Interviewer: The target is the bacterial glycerol-3-phosphate responsive antiterminator.

Target sequence: MSFHRGVRAPSGRGGGAGDRPVTHSHSLMPLLKDCGIIPAVRKPEHLDQALAAHGRIIYLLCGDPENIGDLMQRINAADKLPMVNVDLLSGLARDVASLQYLARRGVRGIISTHGEPLRHAQAMGLYTIQRTFLLDSGALDAICHQLKHSSIDALEVLPAIALPKLVDRLKSVSADMPLVGGGLITTLREAQDLLAQGLAAVSASDPQLWIP

Starting binder: MSREERRYRSYKEMSPEERERLIEEMAEDFKEFWKKLGFPIKKDEEELRRLLRRFAENQEDDDVEEIIEELLELIP

Predicted complex (target, then binder):
Amino acid sequence: MSFHRGVRAPSGRGGGAGDRPVTHSHSLMPLLKDCGIIPAVRKPEHLDQALAAHGRIIYLLCGDPENIGDLMQRINAADKLPMVNVDLLSGLARDVASLQYLARRGVRGIISTHGEPLRHAQAMGLYTIQRTFLLDSGALDAICHQLKHSSIDALEVLPAIALPKLVDRLKSVSADMPLVGGGLITTLREAQDLLAQGLAAVSASDPQLWIP
Amino acid sequence: MSREERRYRSYKEMSPEERERLIEEMAEDFKEFWKKLGFPIKKDEEELRRLLRRFAENQEDDDVEEIIEELLELIP
Repeated sequence: MSFHRGVRAPSGRGGGAGDRPVTHSHSLMPLLKDCGIIPAVRKPEHLDQALAAHGRIIYLLCGDPENIGDLMQRINAADKLPMVNVDLLSGLARDVASLQYLARRGVRGIISTHGEPLRHAQAMGLYTIQRTFLLDSGALDAICHQLKHSSIDALEVLPAIALPKLVDRLKSVSADMPLVGGGLITTLREAQDLLAQGLAAVSASDPQLWIP
Repeated sequence: MSREERRYRSYKEMSPEERERLIEEMAEDFKEFWKKLGFPIKKDEEELRRLLRRFAENQEDDDVEEIIEELLELIP
């Protein structure tokens, strides 16, 4: 039985962060820090407001085969980077074929709680963001173990309030891993306080938190 | 049965008594972890156990994220 669902066992041997042949910068850190608060779009009707926000990263937490291409095209046309959470799409799997489908339509990064889609995305030269749920000490231990064996581009931890207490421990395992806080952020003050405590960025799905 | 042994058996293979022991251990682990981080759980412990039973029954289901989100809402 696994209580630490937000962490998946690594699938094998990865190089260290920034060690693999990719077509982009080796680090998401500058892009994340420039955003501060990343718009996380759960409803397509909020995309215009997300596009008006500061920064170059948009999280897509919604979509289906009929609309995902249009959503990603609008993000790319605004000179921003669509990062898609493949765990939350309707009608698409997390297999190689589904990720190739997204790649042909302009996805720039993949967010998932699962290691396998992230390994596929990495092989395609896409940014990879591991999403994790910190429920207990076992989940934390699994994250630390995975960081030693993974070459993801950033780690997102939910709930975001846990991260300030854990930054030093996580950085002792992977010093250069950008840390993103997500979940349960309801005010701008909370977002700003979290950013001041060693996080590269926070993600927020409430459009009132998206700063132009 | 030890915590290590439970890690290698499915929840469905456990007796009712083994299941309840597991849920109690998960609840204590959850509360202890969040208390050490400075977030002592103040919600009804029966709600925590209810959510943990749902989680354990559905842990291999991709739909478990809703249950996890409800668990995280118990954190003050």

Designer: All structures and binding effects here are computed, not measured.

Interviewer: The first round changes binder Phe55 to Leu, Asp61 to Glu and Glu73 to Asp. Phe55 rests on target Phe3, while the others graze target Arg5 and Leu184, respectively. What happens?

Designer: The set is predicted to destabilize the complex, so the starting design remains the incumbent, our best so far. Leu55 only brushes target Leu135, and several contacts with target Met1 disappear. Losing the aromatic ring may contribute.

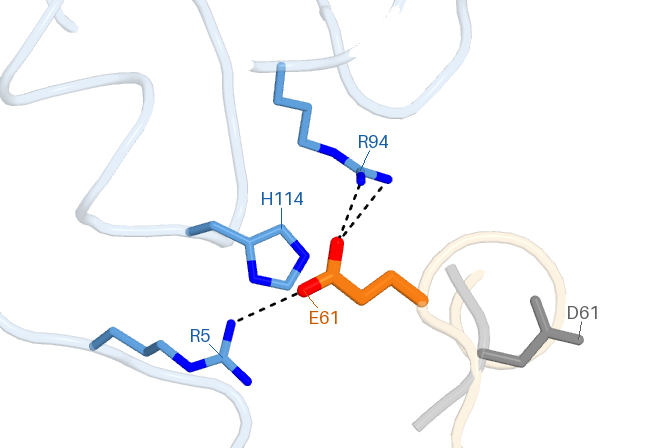
Asp61 to Glu near target Arg5, Arg94 and His114, with the old binder overlaid on the new pose, old side chain gray, new orange and target residues blue. Only one of the repeated predictions is pictured each time, with dashes for its possible hydrogen bonds; the discussion ignores those that don't recur across predictions.

Interviewer: Next come Phe30 to Leu, Leu37 to Gly, Leu52 to Ala and Leu72 to Phe. On the target, Phe30 touches Phe3 and Leu135, Leu37 touches Lys165, Leu52 touches Phe3, and Leu72 touches Leu135 and Pro159.

Designer: Together they are predicted to destabilize the complex. The binder shifts, with Phe72 against target Pro159, Ile161 and Leu184. The three smaller side chains all give up packing, which may outweigh anything gained.

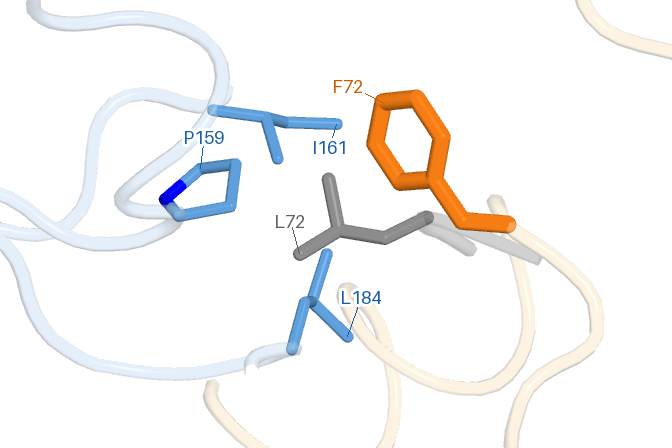
Leu72 to Phe near target Pro159, Ile161 and Leu184, with the old binder overlaid on the new pose.

Interviewer: What about Glu5 to Arg, Leu37 to Phe, Gln59 to Phe and Val64 to Ile? Glu5 has no steady partner, Leu37 meets target Lys165, Gln59 meets target Met1 and Ser2, and Val64 meets target Arg5.

Designer: They are predicted to destabilize the complex severely. No reliable placement emerges, so contacts cannot explain why.

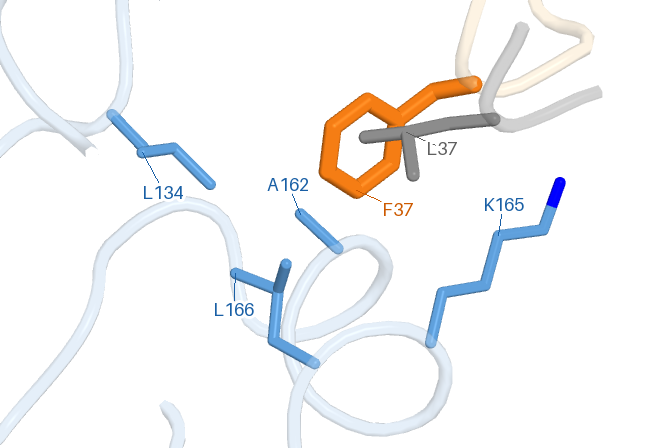
Leu37 to Phe near target Leu134, Ala162, Lys165 and Leu166.

Interviewer: Now take Arg6 to Tyr, Asp29 to Glu and Phe30 to Tyr. Arg6 makes a backbone hydrogen bond with target Met1, Asp29 lies near target Asp136, and Phe30 touches target Phe3 and Leu135.

Designer: This round is predicted to destabilize the complex greatly. Tyr6 and Glu29 have no lasting contacts, and Tyr30 keeps only target Leu135. A hydroxyl may suit that greasy spot poorly, though its effect is not isolated.

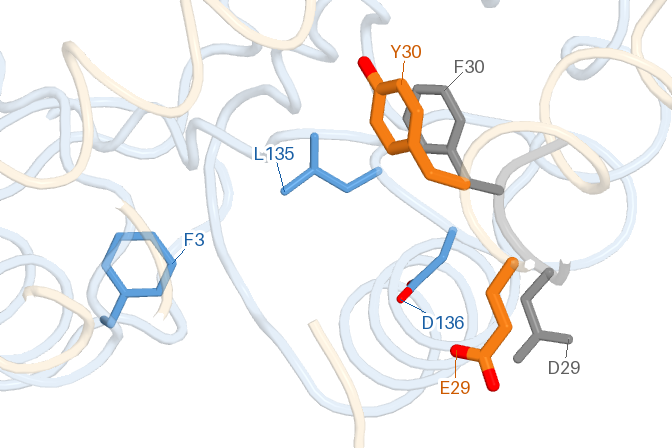
Phe30 to Tyr and Asp29 to Glu near target Phe3, Leu135 and Asp136.

Interviewer: And Arg6 to Tyr with Phe33 to Tyr? Arg6 bonds to target Met1, and Phe33 lies across target Leu134 through Ser137, plus Leu140.

Designer: That pair is also predicted to destabilize the complex greatly. Tyr33 keeps those neighbors and hydrogen-bonds to the backbone of target Leu134, but the binder sits differently, and Tyr6 only grazes target Ala142. An added hydrogen bond guarantees nothing.

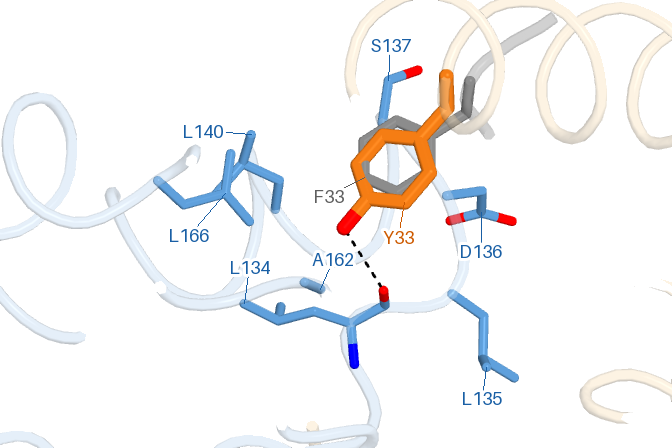
Phe33 to Tyr near target Leu134 through Ser137 and Leu140.

Interviewer: How about Phe30 to Gln and Asp61 to Glu? The ring contacts target Phe3 and Leu135, and the acid skims target Arg5.

Designer: These are predicted to destabilize the complex sharply, leaving the binder's position uncertain. A polar amide plausibly makes a poor substitute for a ring among hydrophobic neighbors.

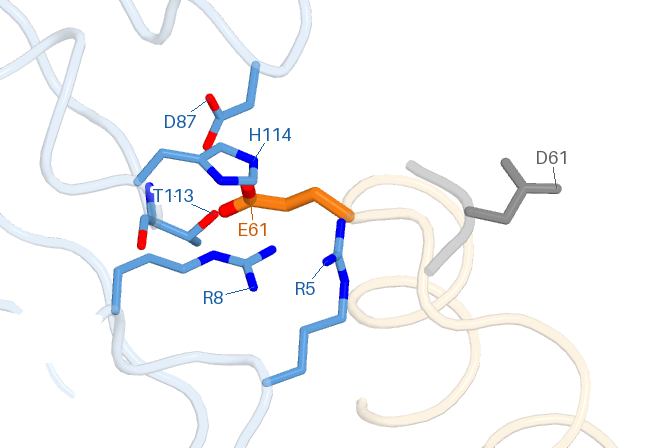
Asp61 to Glu near target Arg5, Asp87 and His114, with the variant overlaid on the earlier pose.

Interviewer: Consider Arg7 to Val, Phe55 to Tyr and Asp61 to Leu. Arg7 has a backbone hydrogen bond with target Met1, Phe55 touches target Phe3, and Asp61 skims target Arg5.

Designer: Predicted stability is about unchanged, and the incumbent stays. Tyr55 settles on target Leu135, while Val7 and Leu61 have no steady partners. The lost bond to target Met1 therefore looks dispensable.

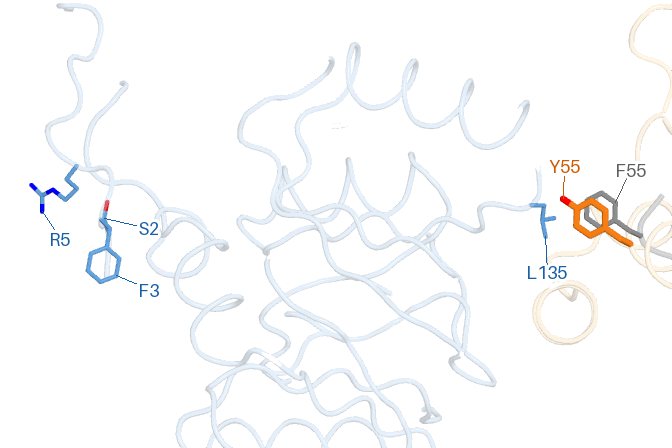
Phe55 to Tyr near target Ser2, Phe3, Arg5 and Leu135.

Interviewer: Then come Phe33 to Tyr, Gln59 to Trp and Ile68 to Val. On the target, Phe33 covers the Leu134 stretch, Gln59 meets Met1 and Ser2, and Ile68 meets Phe133 and Leu135.

Designer: The combination is predicted to destabilize the complex. In a shifted pose, Trp59 reaches target His114, Val68 keeps the same partners, and Tyr33 again bonds to target Leu134. Both designs carrying Tyr33 lose ground, suggesting that its hydroxyl is unwelcome, though neither tests it alone.

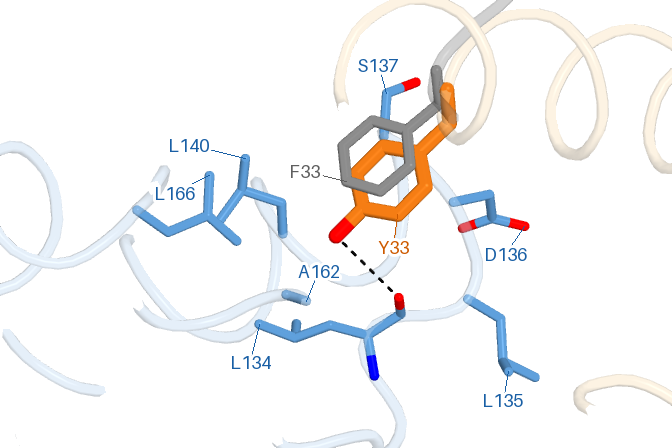
Phe33 to Tyr beside target Leu134, Asp136, Ser137 and Leu140.

Interviewer: What do Ala56 to Arg and Leu72 to Pro do? Ala56 sits against target Met1, and Leu72 against target Leu135 and Pro159.

Designer: They are predicted to destabilize the complex. The binder shifts, Arg56 finds no regular partner, and Pro72 touches only target Leu184. Proline lacks a backbone amide hydrogen and may disturb the binder's fourth helix.

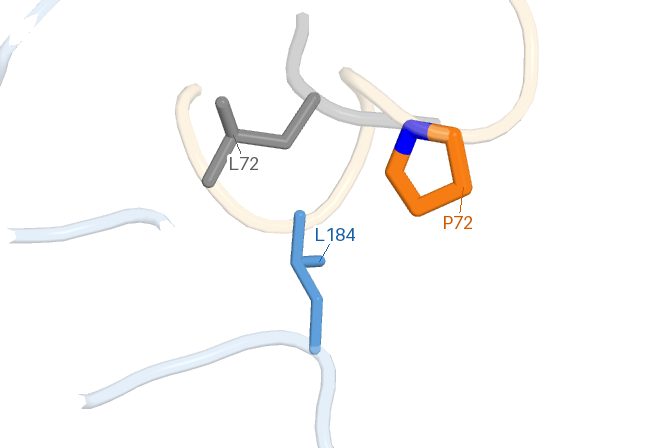
Leu72 to Pro near target Leu184, with the old binder overlaid on the new pose.

Interviewer: Next are Phe33 to Glu, Ile68 to His and Leu71 to Phe. Phe33 and Ile68 flank target Leu135, while Leu71 hardly reaches target Phe3.

Designer: These mutations are predicted to destabilize the complex heavily, with no dependable pose. One possible cause is replacing a ring with a negative charge beside target Asp136.

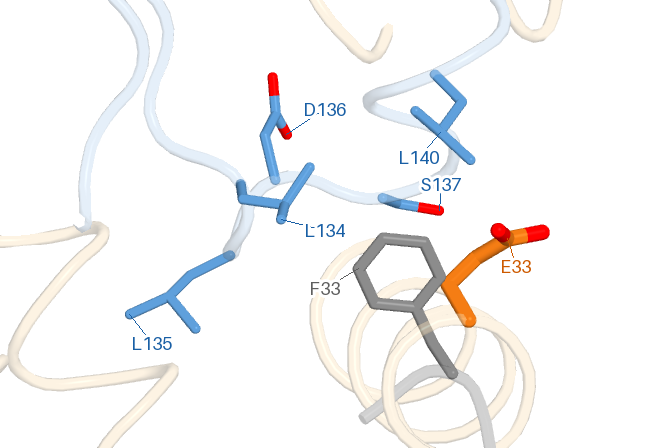
Phe33 to Glu near target Leu134 through Ser137 and Leu140.

Interviewer: And Arg9 to Val, Trp34 to Lys and Leu72 to Trp? Arg9 grazes target Met1. Trp34 bonds to the backbone of target Leu135 and touches Pro159 and Ala162, while binder Leu72 contacts target Leu135 and Pro159.

Designer: Again the set is predicted to destabilize the complex severely, and no placement is trustworthy. Lysine may bring charge into a nonpolar patch, or the new tryptophan may crowd it.

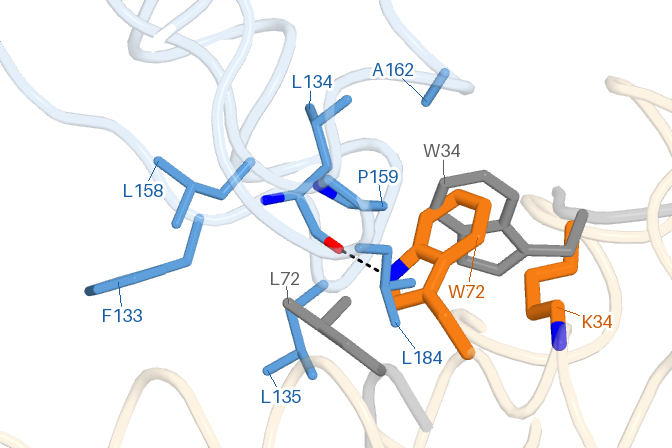
Leu72 to Trp and Trp34 to Lys near target Phe133, Leu135, Pro159 and Ala162.

Interviewer: What of Leu22 to Phe, Val64 to Ala and Leu71 to Asp? Their respective target contacts are Met1, Arg5 and, faintly, Phe3.

Designer: The trio is predicted to destabilize the complex greatly, and the binding geometry is unresolved. Aspartate forms helices poorly, so the trouble might lie in the binder's own fold.

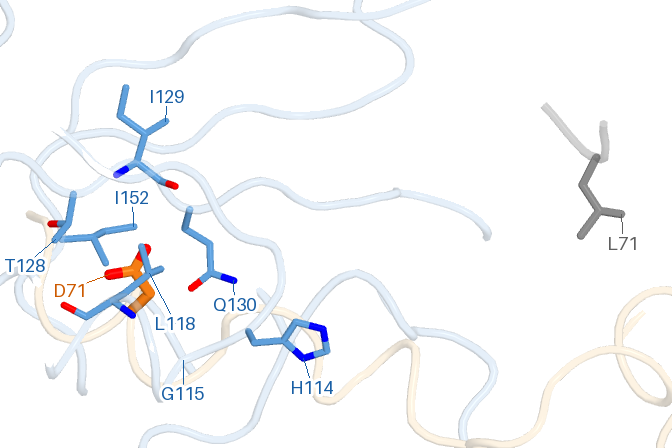
Leu71 to Asp near target His114, Leu118 and Ile129, with the variant overlaid on the earlier pose.

Interviewer: Now pair Ile68 to Ala with Leu72 to Phe. Both old residues touch target Leu135, with Ile68 also on target Phe133 and Leu72 on target Pro159.

Designer: This pair is predicted to stabilize the complex and is carried forward. Phe72 contacts target Phe133, Leu134, Leu135, Leu158 and Pro159, while Ala68 retains target Phe133. The two positions are one helical turn apart, so alanine may make room for the ring. That would fit the second round, where Phe72 accompanies Ile68 and sits elsewhere, but neither mutation is isolated.

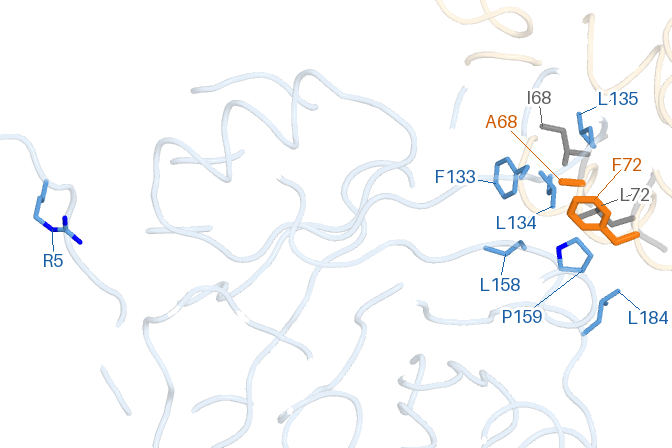
Leu72 to Phe and Ile68 to Ala near target Phe133, Leu134, Leu135, Leu158 and Pro159.

Interviewer: On that incumbent come Arg3 to Phe, Trp34 to Tyr and Pro76 to Lys. Only Trp34 has steady target contacts, with Leu135, Pro159 and Ala162.

Designer: Together they are predicted to stabilize the complex, and all three are kept. Binder Phe3 lies on target Gly138, Ala139 and Ala142, small residues that likely leave room for a ring. Tyr34 hydrogen-bonds to the backbone of target Leu134. Lys76 runs along target Ile161 and Leu184, bonds to the latter's backbone and forms a salt bridge with target Glu190, using both its nonpolar stem and its charged tip. Any of these could contribute.

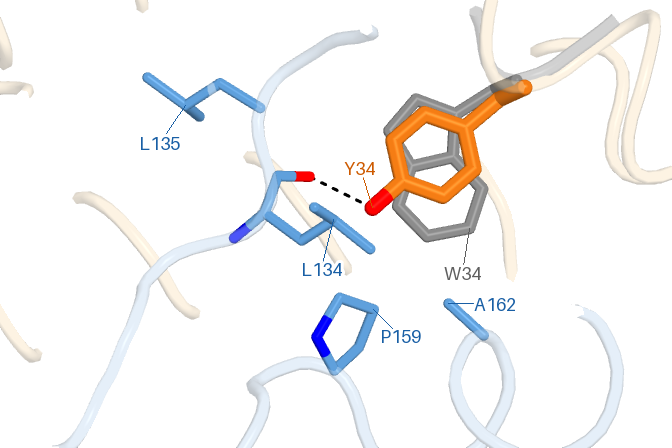
Trp34 to Tyr near target Leu134, Leu135, Pro159 and Ala162.

Interviewer: What follows from binder Phe3 to Met, Glu5 to Trp and Phe33 to Gln? Phe3 covers those small residues, Glu5 now bonds to target His114, and Phe33 touches target Leu134, Asp136, Ser137 and Leu140.

Designer: They are predicted to destabilize the complex. Met3 and Trp5 lose steady contact. Gln33 bonds to the target backbone at Asp136 and Ser137 but leaves Leu140, so new hydrogen bonds apparently fail to repay the lost contacts.

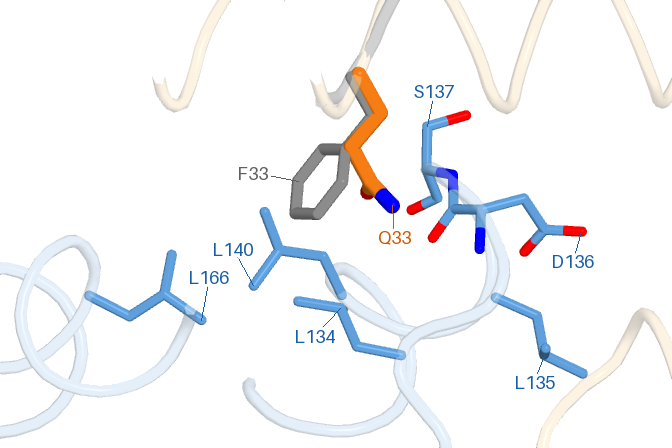
Phe33 to Gln near target Leu134, Asp136, Ser137 and Leu140.

Interviewer: And Glu4 to Ala with Phe33 to His? Glu4 rests on target Phe133, and Phe33 has the partners just named.

Designer: This too is predicted to destabilize the complex. Ala4 merely brushes target Leu135. His33 keeps target Asp136 and Ser137 but loses both leucines, suggesting that the site favors a more hydrophobic ring.

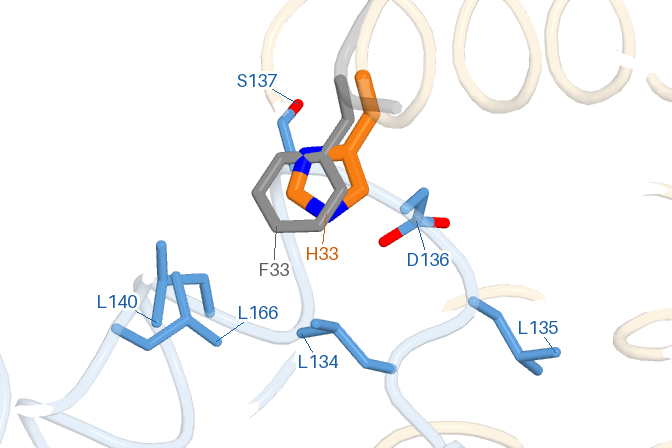
Phe33 to His near target Leu134, Asp136, Ser137 and Leu140.

Interviewer: Gln59 to Val and Glu60 to Met alter binder loop residues that have no steady target contact in the incumbent. What is the result?

Designer: The complex is predicted to be about as stable as before, so neither is kept. Neither new residue engages the target. Contacts gained elsewhere, including a salt bridge from binder Glu65 to target Arg42, bring no net benefit.

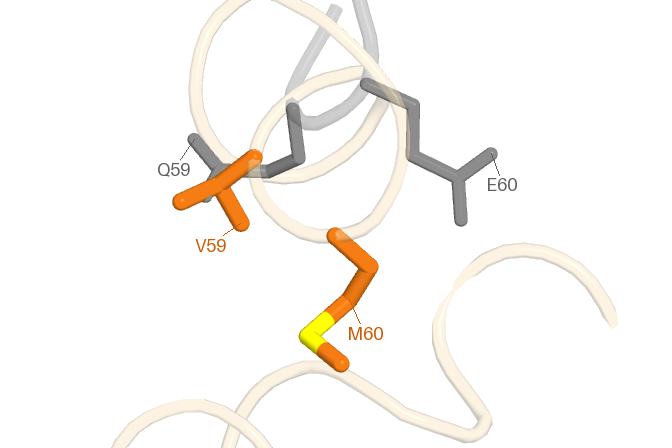
Gln59 to Val and Glu60 to Met, with no target residue close enough to draw.

Interviewer: Suppose Gln59 to Val and Glu60 to Met come with Glu4 to Asn and Asp62 to Pro. Glu4 touches target Phe133, and Asp62 grazes target Asp87 and Leu88.

Designer: The four are predicted to stabilize the complex, giving a new incumbent. Contacts explain little: Asn4 and Pro62 only skim the target, and the loop pair stays clear. Since that pair is neutral alone, Asn4, Pro62 or the combination probably matters. Proline may steady the start of the fourth helix, or help by removing a negative charge near target Asp87.

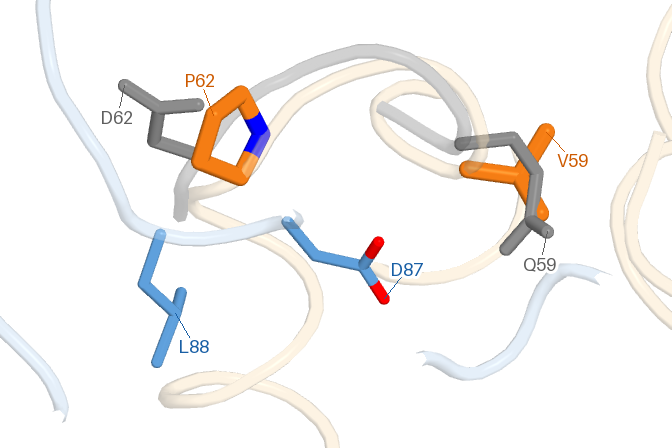
Asp62 to Pro and Gln59 to Val, with target Asp87 and Leu88.

Interviewer: Which design is best overall?

Designer: That last incumbent. Relative to the start, it carries Arg3 to Phe, Glu4 to Asn, Trp34 to Tyr, Gln59 to Val, Glu60 to Met, Asp62 to Pro, Ile68 to Ala, Leu72 to Phe and Pro76 to Lys. Together these are predicted to stabilize the complex greatly, with a confidently modelled interface.

Final binder: MSFNERRYRSYKEMSPEERERLIEEMAEDFKEFYKKLGFPIKKDEEELRRLLRRFAENVMDPDVEEIAEELFELIK

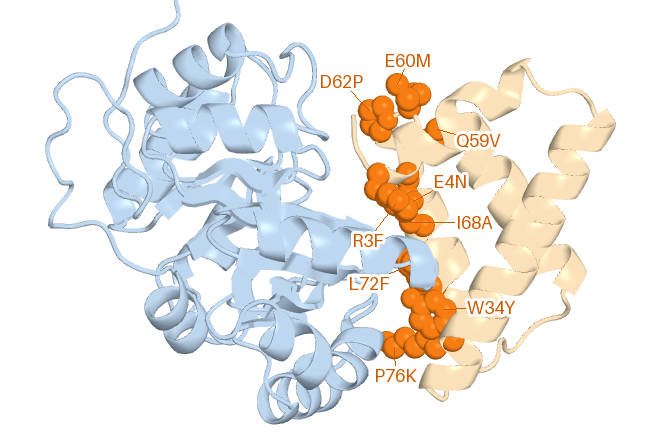
The whole final complex, with the target pale blue, the binder pale orange and side chains that differ from the start as orange spheres.

Interviewer: So what does this target want from a binder?

Designer: The predictions favor aromatic cover over the hydrophobic patch formed by target Phe133, Leu134, Leu135, Leu158 and Pro159. Binder Phe30, Phe33, Phe55 and Phe72 supply it, with small Ala68 beside Phe72 and Tyr34 bonding to the target backbone. Around that center, binder Phe3 covers the target helix at Ala139, while hydrophobic Leu37 and Phe39 lie against target Lys165.

At the rim they favor complementary charges: binder Arg7 with target Asp136, Glu65 with target Arg131, Glu69 with target Arg42, and Lys76 with target Glu190. Contacts with the target's first few residues appear expendable.

Because mutations come in groups, the warnings are inferences. Every design replacing binder Phe30 or Phe33 fares worse, even with tyrosine. The predictions also argue against charge in the central patch, proline or aspartate deep within the fourth helix, and giving up hydrophobic packing to gain a hydrogen bond.